Scientist: A methionine at the very start of the target chain forms part of this binding site. The target is a CYTH domain-containing protein from Actinomycetes: MQIEYEARFLSIDVDKATAVLREHGAELHQPRTLMRRVVFKNNDIDAAGGWLRLRDEGHQTTLTYKQSTADVSAIDTILEAEITVSGFDETHHLLTAMGFQALRYQENYREEWRLGDLRFDFDTWPDLDTYLEIEGPGQESVKTAAMMLGLDMNTASFGSVDEVYLAILDRDILTEERLVFVAGAAGVPIEK

The starting minibinder is: SDIHATVKFYVNEDGNIVYNATASVEKDGWPISVPLRIELPEEDDDAVDALFQRAVDKAEALQ

The two are predicted to dock like this:
Amino acid sequence: MQIEYEARFLSIDVDKATAVLREHGAELHQPRTLMRRVVFKNNDIDAAGGWLRLRDEGHQTTLTYKQSTADVSAIDTILEAEITVSGFDETHHLLTAMGFQALRYQENYREEWRLGDLRFDFDTWPDLDTYLEIEGPGQESVKTAAMMLGLDMNTASFGSVDEVYLAILDRDILTEERLVFVAGAAGVPIEK
Amino acid sequence: SDIHATVKFYVNEDGNIVYNATASVEKDGWPISVPLRIELPEEDDDAVDALFQRAVDKAEALQ
């Protein structure tokens, strides 16, 4: 059994945090990389409560099938299968040719640092301040890492990014067909 | 068993620690995710371990 503990901190000063990480001998594992994802459905998998996600992670592309298996009396589990595929655009075209419909397209940036068995993920989503997720093998290692960065565990947040959008911006991004960075508007580099 | 779990934790407004976890168990090539939540007055690693054992048992019963 492998357990990883995670805490998230909203509205991070990335330059300050990464300077501290560097001072403590942390290594930049993944430079700031644009990540992209598309959610697909067709009638058959929609009827089964399922969806596909195609995700470009920079170093690899993944295709994930998820299916909710709700039973009123017993279980709210999710079946999940994930594979790597050779290309994002090629797989998008293949799924479209098979009759899958692209429902949502979303972008974010991720920058990842590592210090031993600790992982530090700086995530930037359109119109949100960058947030930090600290992941480690135990609660105390995560708490120690947060303290090293001057972060208060009492400010740690929970929830999916769509819940952050609801709480901070009163936005329901699950109804938006595109969640993308606007060129120059957010101070975020644009893809050329 | 081949269980991977992510535990998100935070302190709520009452000063209690909340553990929100998803336990994943591979079965016939499928990861099965079981959501779990526990709220405690203070940190308790034994309670967290017991929570994950319940998630294992629940996921294995899904056949």

How do they meet?

Colleague: The binder's first strand pairs with target Q2, E4 and E6, and its third strand with target I78 and E80. All structures and effects here are computed, by modelling each complex and assessing its interface, rather than measured.

Scientist: What does P31T do in the binder's third strand?

Colleague: Predicted binding is greatly improved, and this design becomes the parent, the base for further mutations. Both residues make a backbone hydrogen bond with target E80, and binder H4 stops resting against target Q2, so the contacts don't explain the gain. Threonine probably suits a strand better than proline, whose ring restricts the backbone.

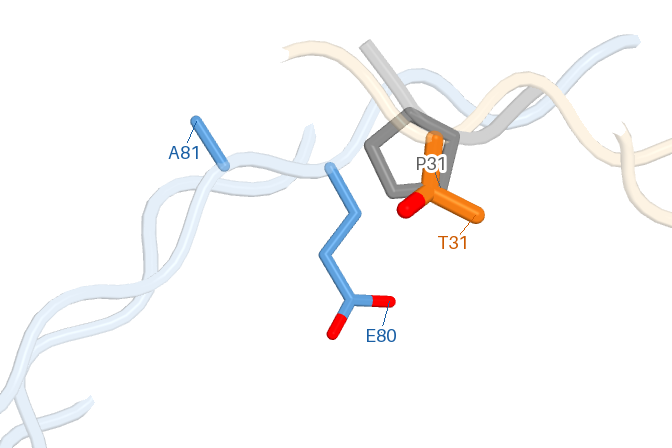
P31T beside target E80 and A81, with the old side chain gray, the new one orange and target residues blue. Each close-up shows one of several predicted models, with close polar atoms joined by dashes; the text goes by what most predictions agree on, which may be fewer bonds.

Scientist: And I32E, next door?

Colleague: It ranks worse than the parent. Glutamate still touches target L79, but a charged group is presumably a poorer partner for leucine than isoleucine is. Among other shifts, binder D45 loses its hydrogen bond to target Q139.

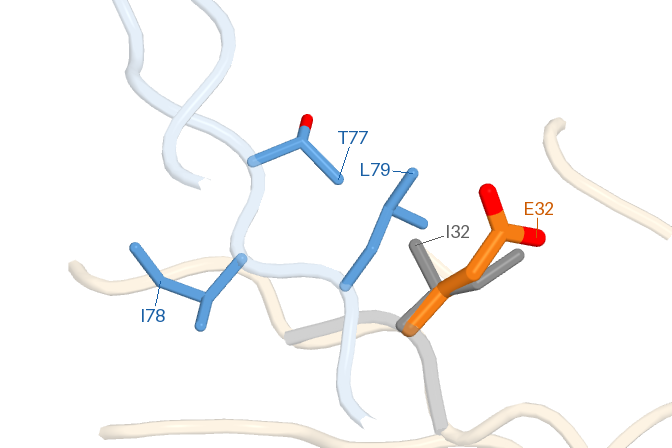
I32E with target T77, I78 and L79.

Scientist: What about W30S, on the same strand?

Colleague: The predicted effect is strongly negative. Tryptophan spreads across target Y65, L79, E80 and A81, whereas serine only grazes part of that patch. Binder I32 also loses contact with target L79. The surface seems to need a broad side chain.

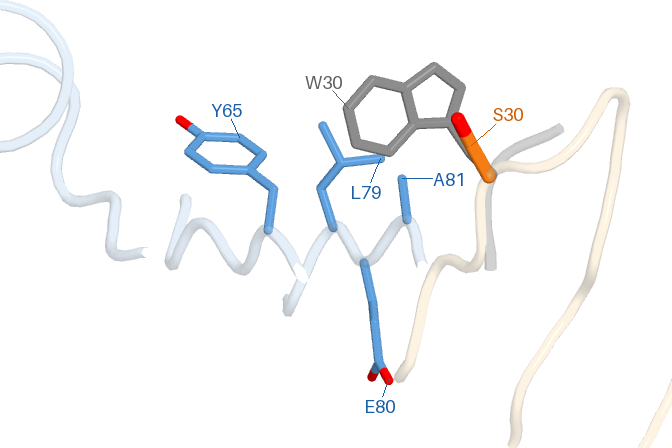
W30S with target Y65, L79, E80 and A81.

Scientist: How does T31V compare with the parent?

Colleague: Predicted binding is essentially unchanged, so threonine stays. The backbone hydrogen bond to target E80 persists. Valine has a similar branched shape without the hydroxyl, which suggests that fitting the strand matters more here than polarity.

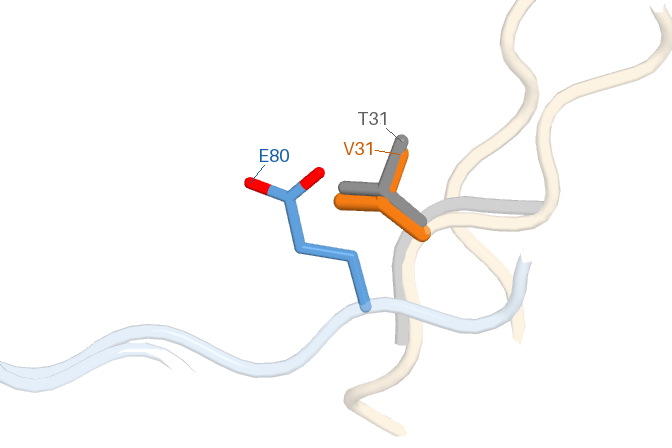
T31V with target E80.

Scientist: What happens with E43D, in a binder loop?

Colleague: It is predicted to weaken binding. Either acid forms a salt bridge with target K143 and lies near the like charge of target E140. Aspartate's shorter reach may make that arrangement less comfortable. Elsewhere, binder P35 parts from target D76, and binder D45 loses its hydrogen bond to target Q139.

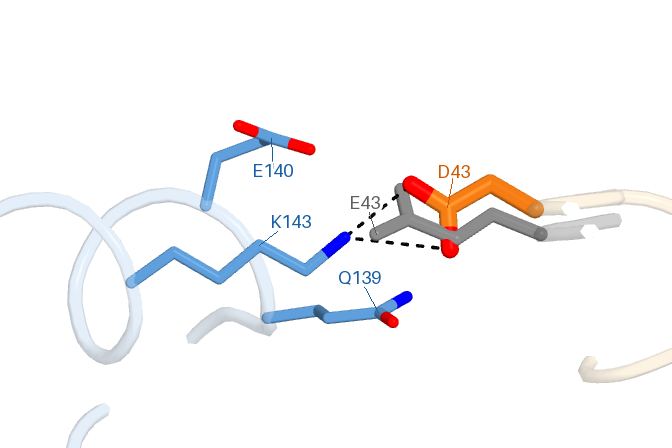
E43D with target Q139, E140 and K143.

Scientist: And E43I, with no charge at all?

Colleague: That also ranks worse, so glutamate remains. Isoleucine leans against target K143 but cannot form the salt bridge, and binder F9 loses touch with that lysine. Escaping the repulsion from target E140 apparently doesn't compensate.

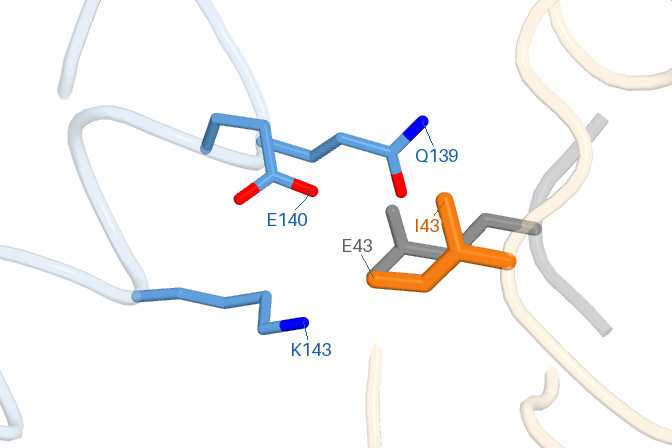
E43I with target Q139, E140 and K143.

Scientist: What does Y19F do in the binder's second strand?

Colleague: Predicted binding is sharply reduced. The ring still lies against target Q139, but the hydrogen bond to it disappears with the hydroxyl. That polar link is the likeliest cause, though a few other contacts shift too.

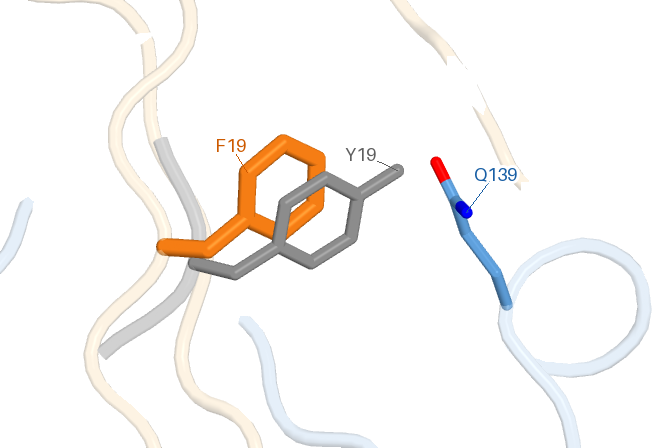
Y19F with target Q139.

Scientist: How about A5V, in the first strand?

Colleague: The predicted effect is positive, and it joins P31T in the parent. Like alanine, valine makes backbone hydrogen bonds with target Q2 and E4 and touches target I3. It may fill the space more snugly and favor the strand shape, even though the hydrogen bond from binder D45 to target Q139 is lost.

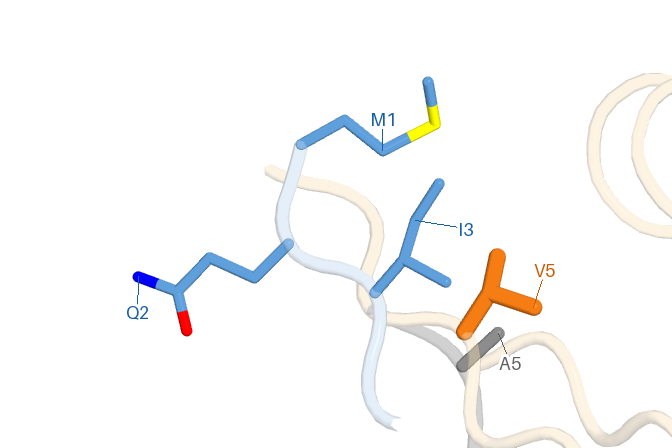
A5V with target M1, Q2 and I3.

Scientist: What follows from R37E, in the third strand?

Colleague: This design ranks far worse. Neither residue keeps a consistent contact with the target, so the interface offers no direct explanation. Reversing a charge on an already acidic binder might disturb its fold or its longer-range electrostatics.

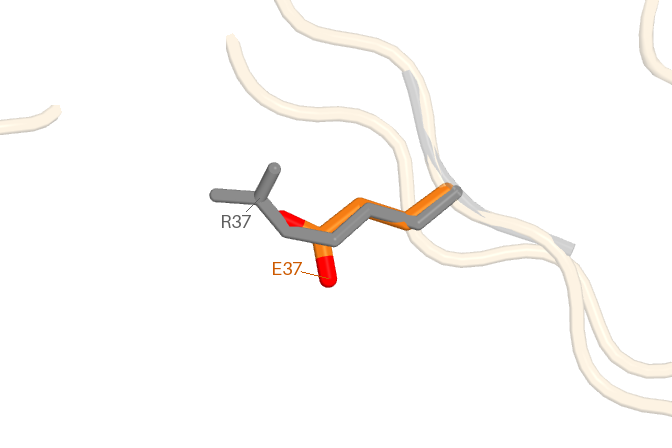
R37E, with no target residue near enough to be drawn.

Scientist: And V56I, in the binder's helix?

Colleague: It ranks about level with the parent and isn't kept. Both side chains meet target M1. Binder F52 trades target M1 for Y5, and binder V5 loses contact with target I3, with no evident net benefit.

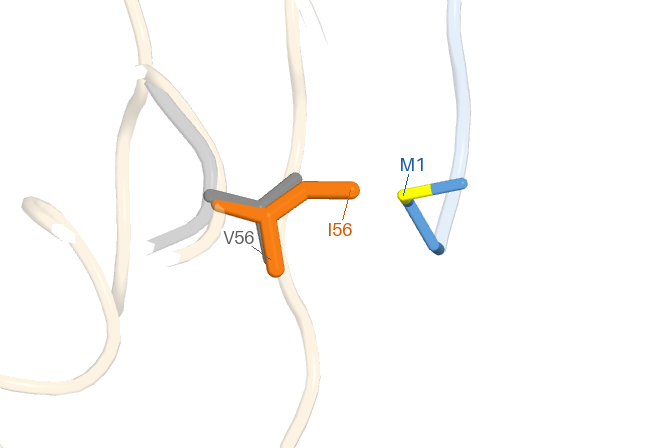
V56I with target M1.

Scientist: What about D2Y, in the binder's opening loop?

Colleague: The predicted effect is neutral, so aspartate stays. Where aspartate just brushes target M1, tyrosine rests against M1 and Q2 and hydrogen-bonds to the Q2 backbone. Added contacts need not improve a prediction, perhaps especially near a flexible chain end.

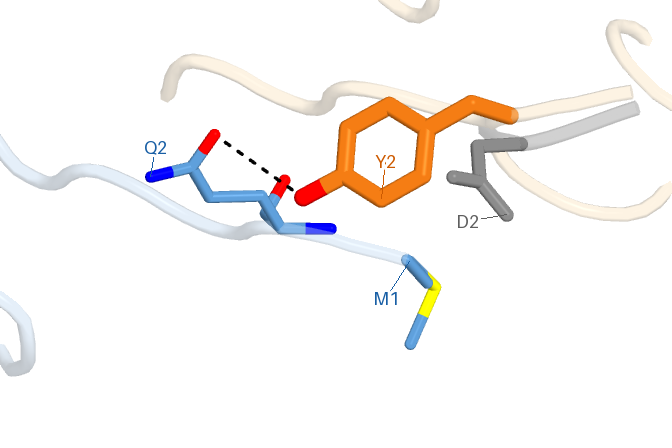
D2Y with target M1 and Q2.

Scientist: How does F52I fare, back in the helix?

Colleague: It is predicted to strengthen binding greatly, and the parent now carries P31T+A5V+F52I. Phenylalanine touches target M1 and I3, while isoleucine keeps only I3. The contacts alone don't account for this, but a smaller hydrophobic group may let the helix settle better beside the paired strands.

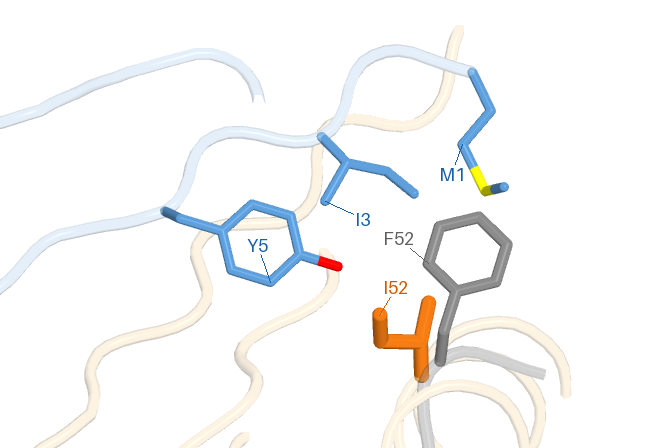
F52I with target M1, I3 and Y5.

Scientist: What does W30F do to that parent?

Colleague: Predicted binding is about the same, and tryptophan is retained. Phenylalanine gives up target E80 but still covers Y65, L79 and A81. Set beside the serine result, this suggests that either aromatic side chain supplies enough surface.

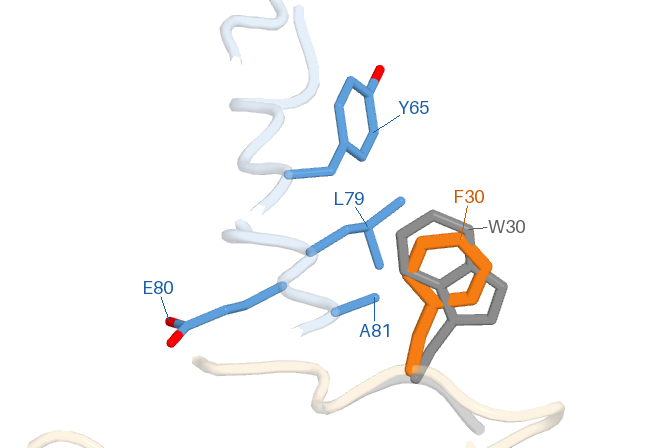
W30F with target Y65, L79, E80 and A81.

Scientist: And V11F, in the first strand?

Colleague: The ranking hardly moves, so valine stays. Phenylalanine keeps the contact with target N154, reaches M153 and adds a backbone hydrogen bond with A156. Why these additions bring no predicted gain is unclear.

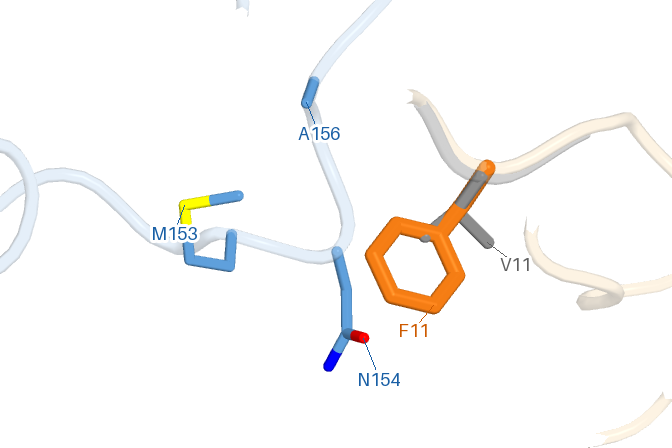
V11F with target M153, N154 and A156.

Scientist: What about F9N, nearby?

Colleague: It is predicted to weaken binding severely. Phenylalanine nestles between target Y5, E6 and A7 on a strand and Q139, V142, K143 and M153 on helices. Asparagine makes only glancing contacts and loses the backbone hydrogen bond with target E6. A new salt bridge from binder K8 to that glutamate apparently cannot make up for the vacated pocket.

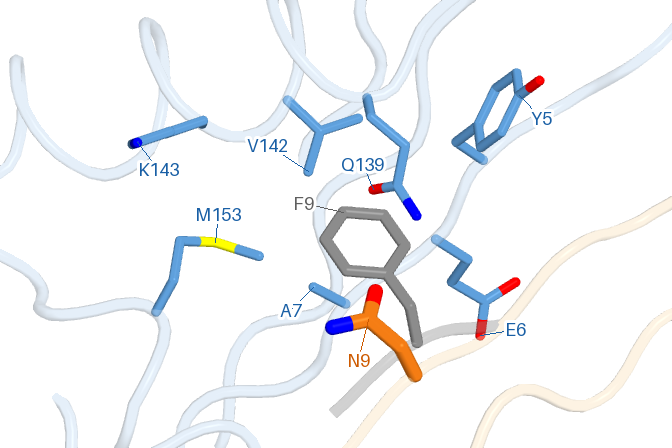
F9N with target Y5, E6, A7, Q139, V142, K143 and M153.

Scientist: How does V5F turn out, on the same strand?

Colleague: Predicted binding is much reduced. The backbone hydrogen bonds with target Q2 and E4 survive, as does contact with target I3. However, valine's contact with target M1 goes, along with the hydrogen bond from binder H4 to target Q2. The ring is probably too bulky for a space that suits valine better than alanine.

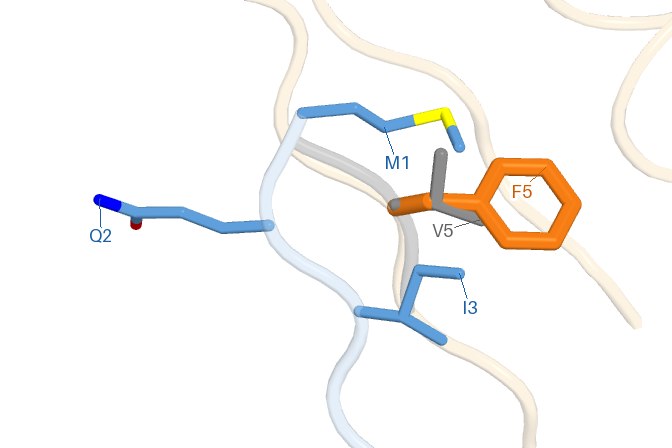
V5F with target M1, Q2 and I3.

Scientist: Which design is best overall?

Colleague: P31T+A5V+F52I, which ranks far better than the start and has a confidently predicted interface. Its sequence is: SDIHVTVKFYVNEDGNIVYNATASVEKDGWTISVPLRIELPEEDDDAVDALIQRAVDKAEALQ

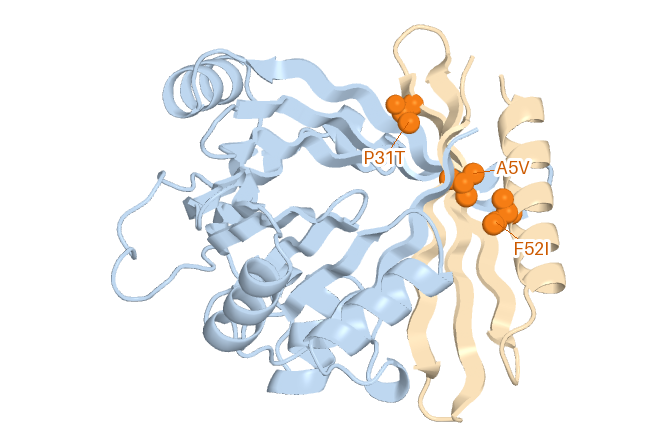
The whole final complex, with the target pale blue, the binder pale orange and the side chains from P31T+A5V+F52I as orange spheres.

Scientist: So what does this target want from a binder?

Colleague: The predictions favor backbone pairing along both target strands, supported by strand-friendly residues: valine at binder position 5 and threonine or valine at 31. They favor phenylalanine at binder position 9 for the pocket around target V142, an aromatic at 30 and isoleucine at 32 against target L79, and isoleucine over phenylalanine at 52 beside target I3. The preferred polar partners are binder Y19, with its hydroxyl, for target Q139 and binder E43 for target K143.

On the binder, the predictions argue against proline at 31, small polar replacements at 9 or 30, a bulky ring at 5, glutamate at 32 or 37, and a shorter acid or isoleucine at 43. The larger side chains tried at 2, 11 and 56 bring no predicted advantage.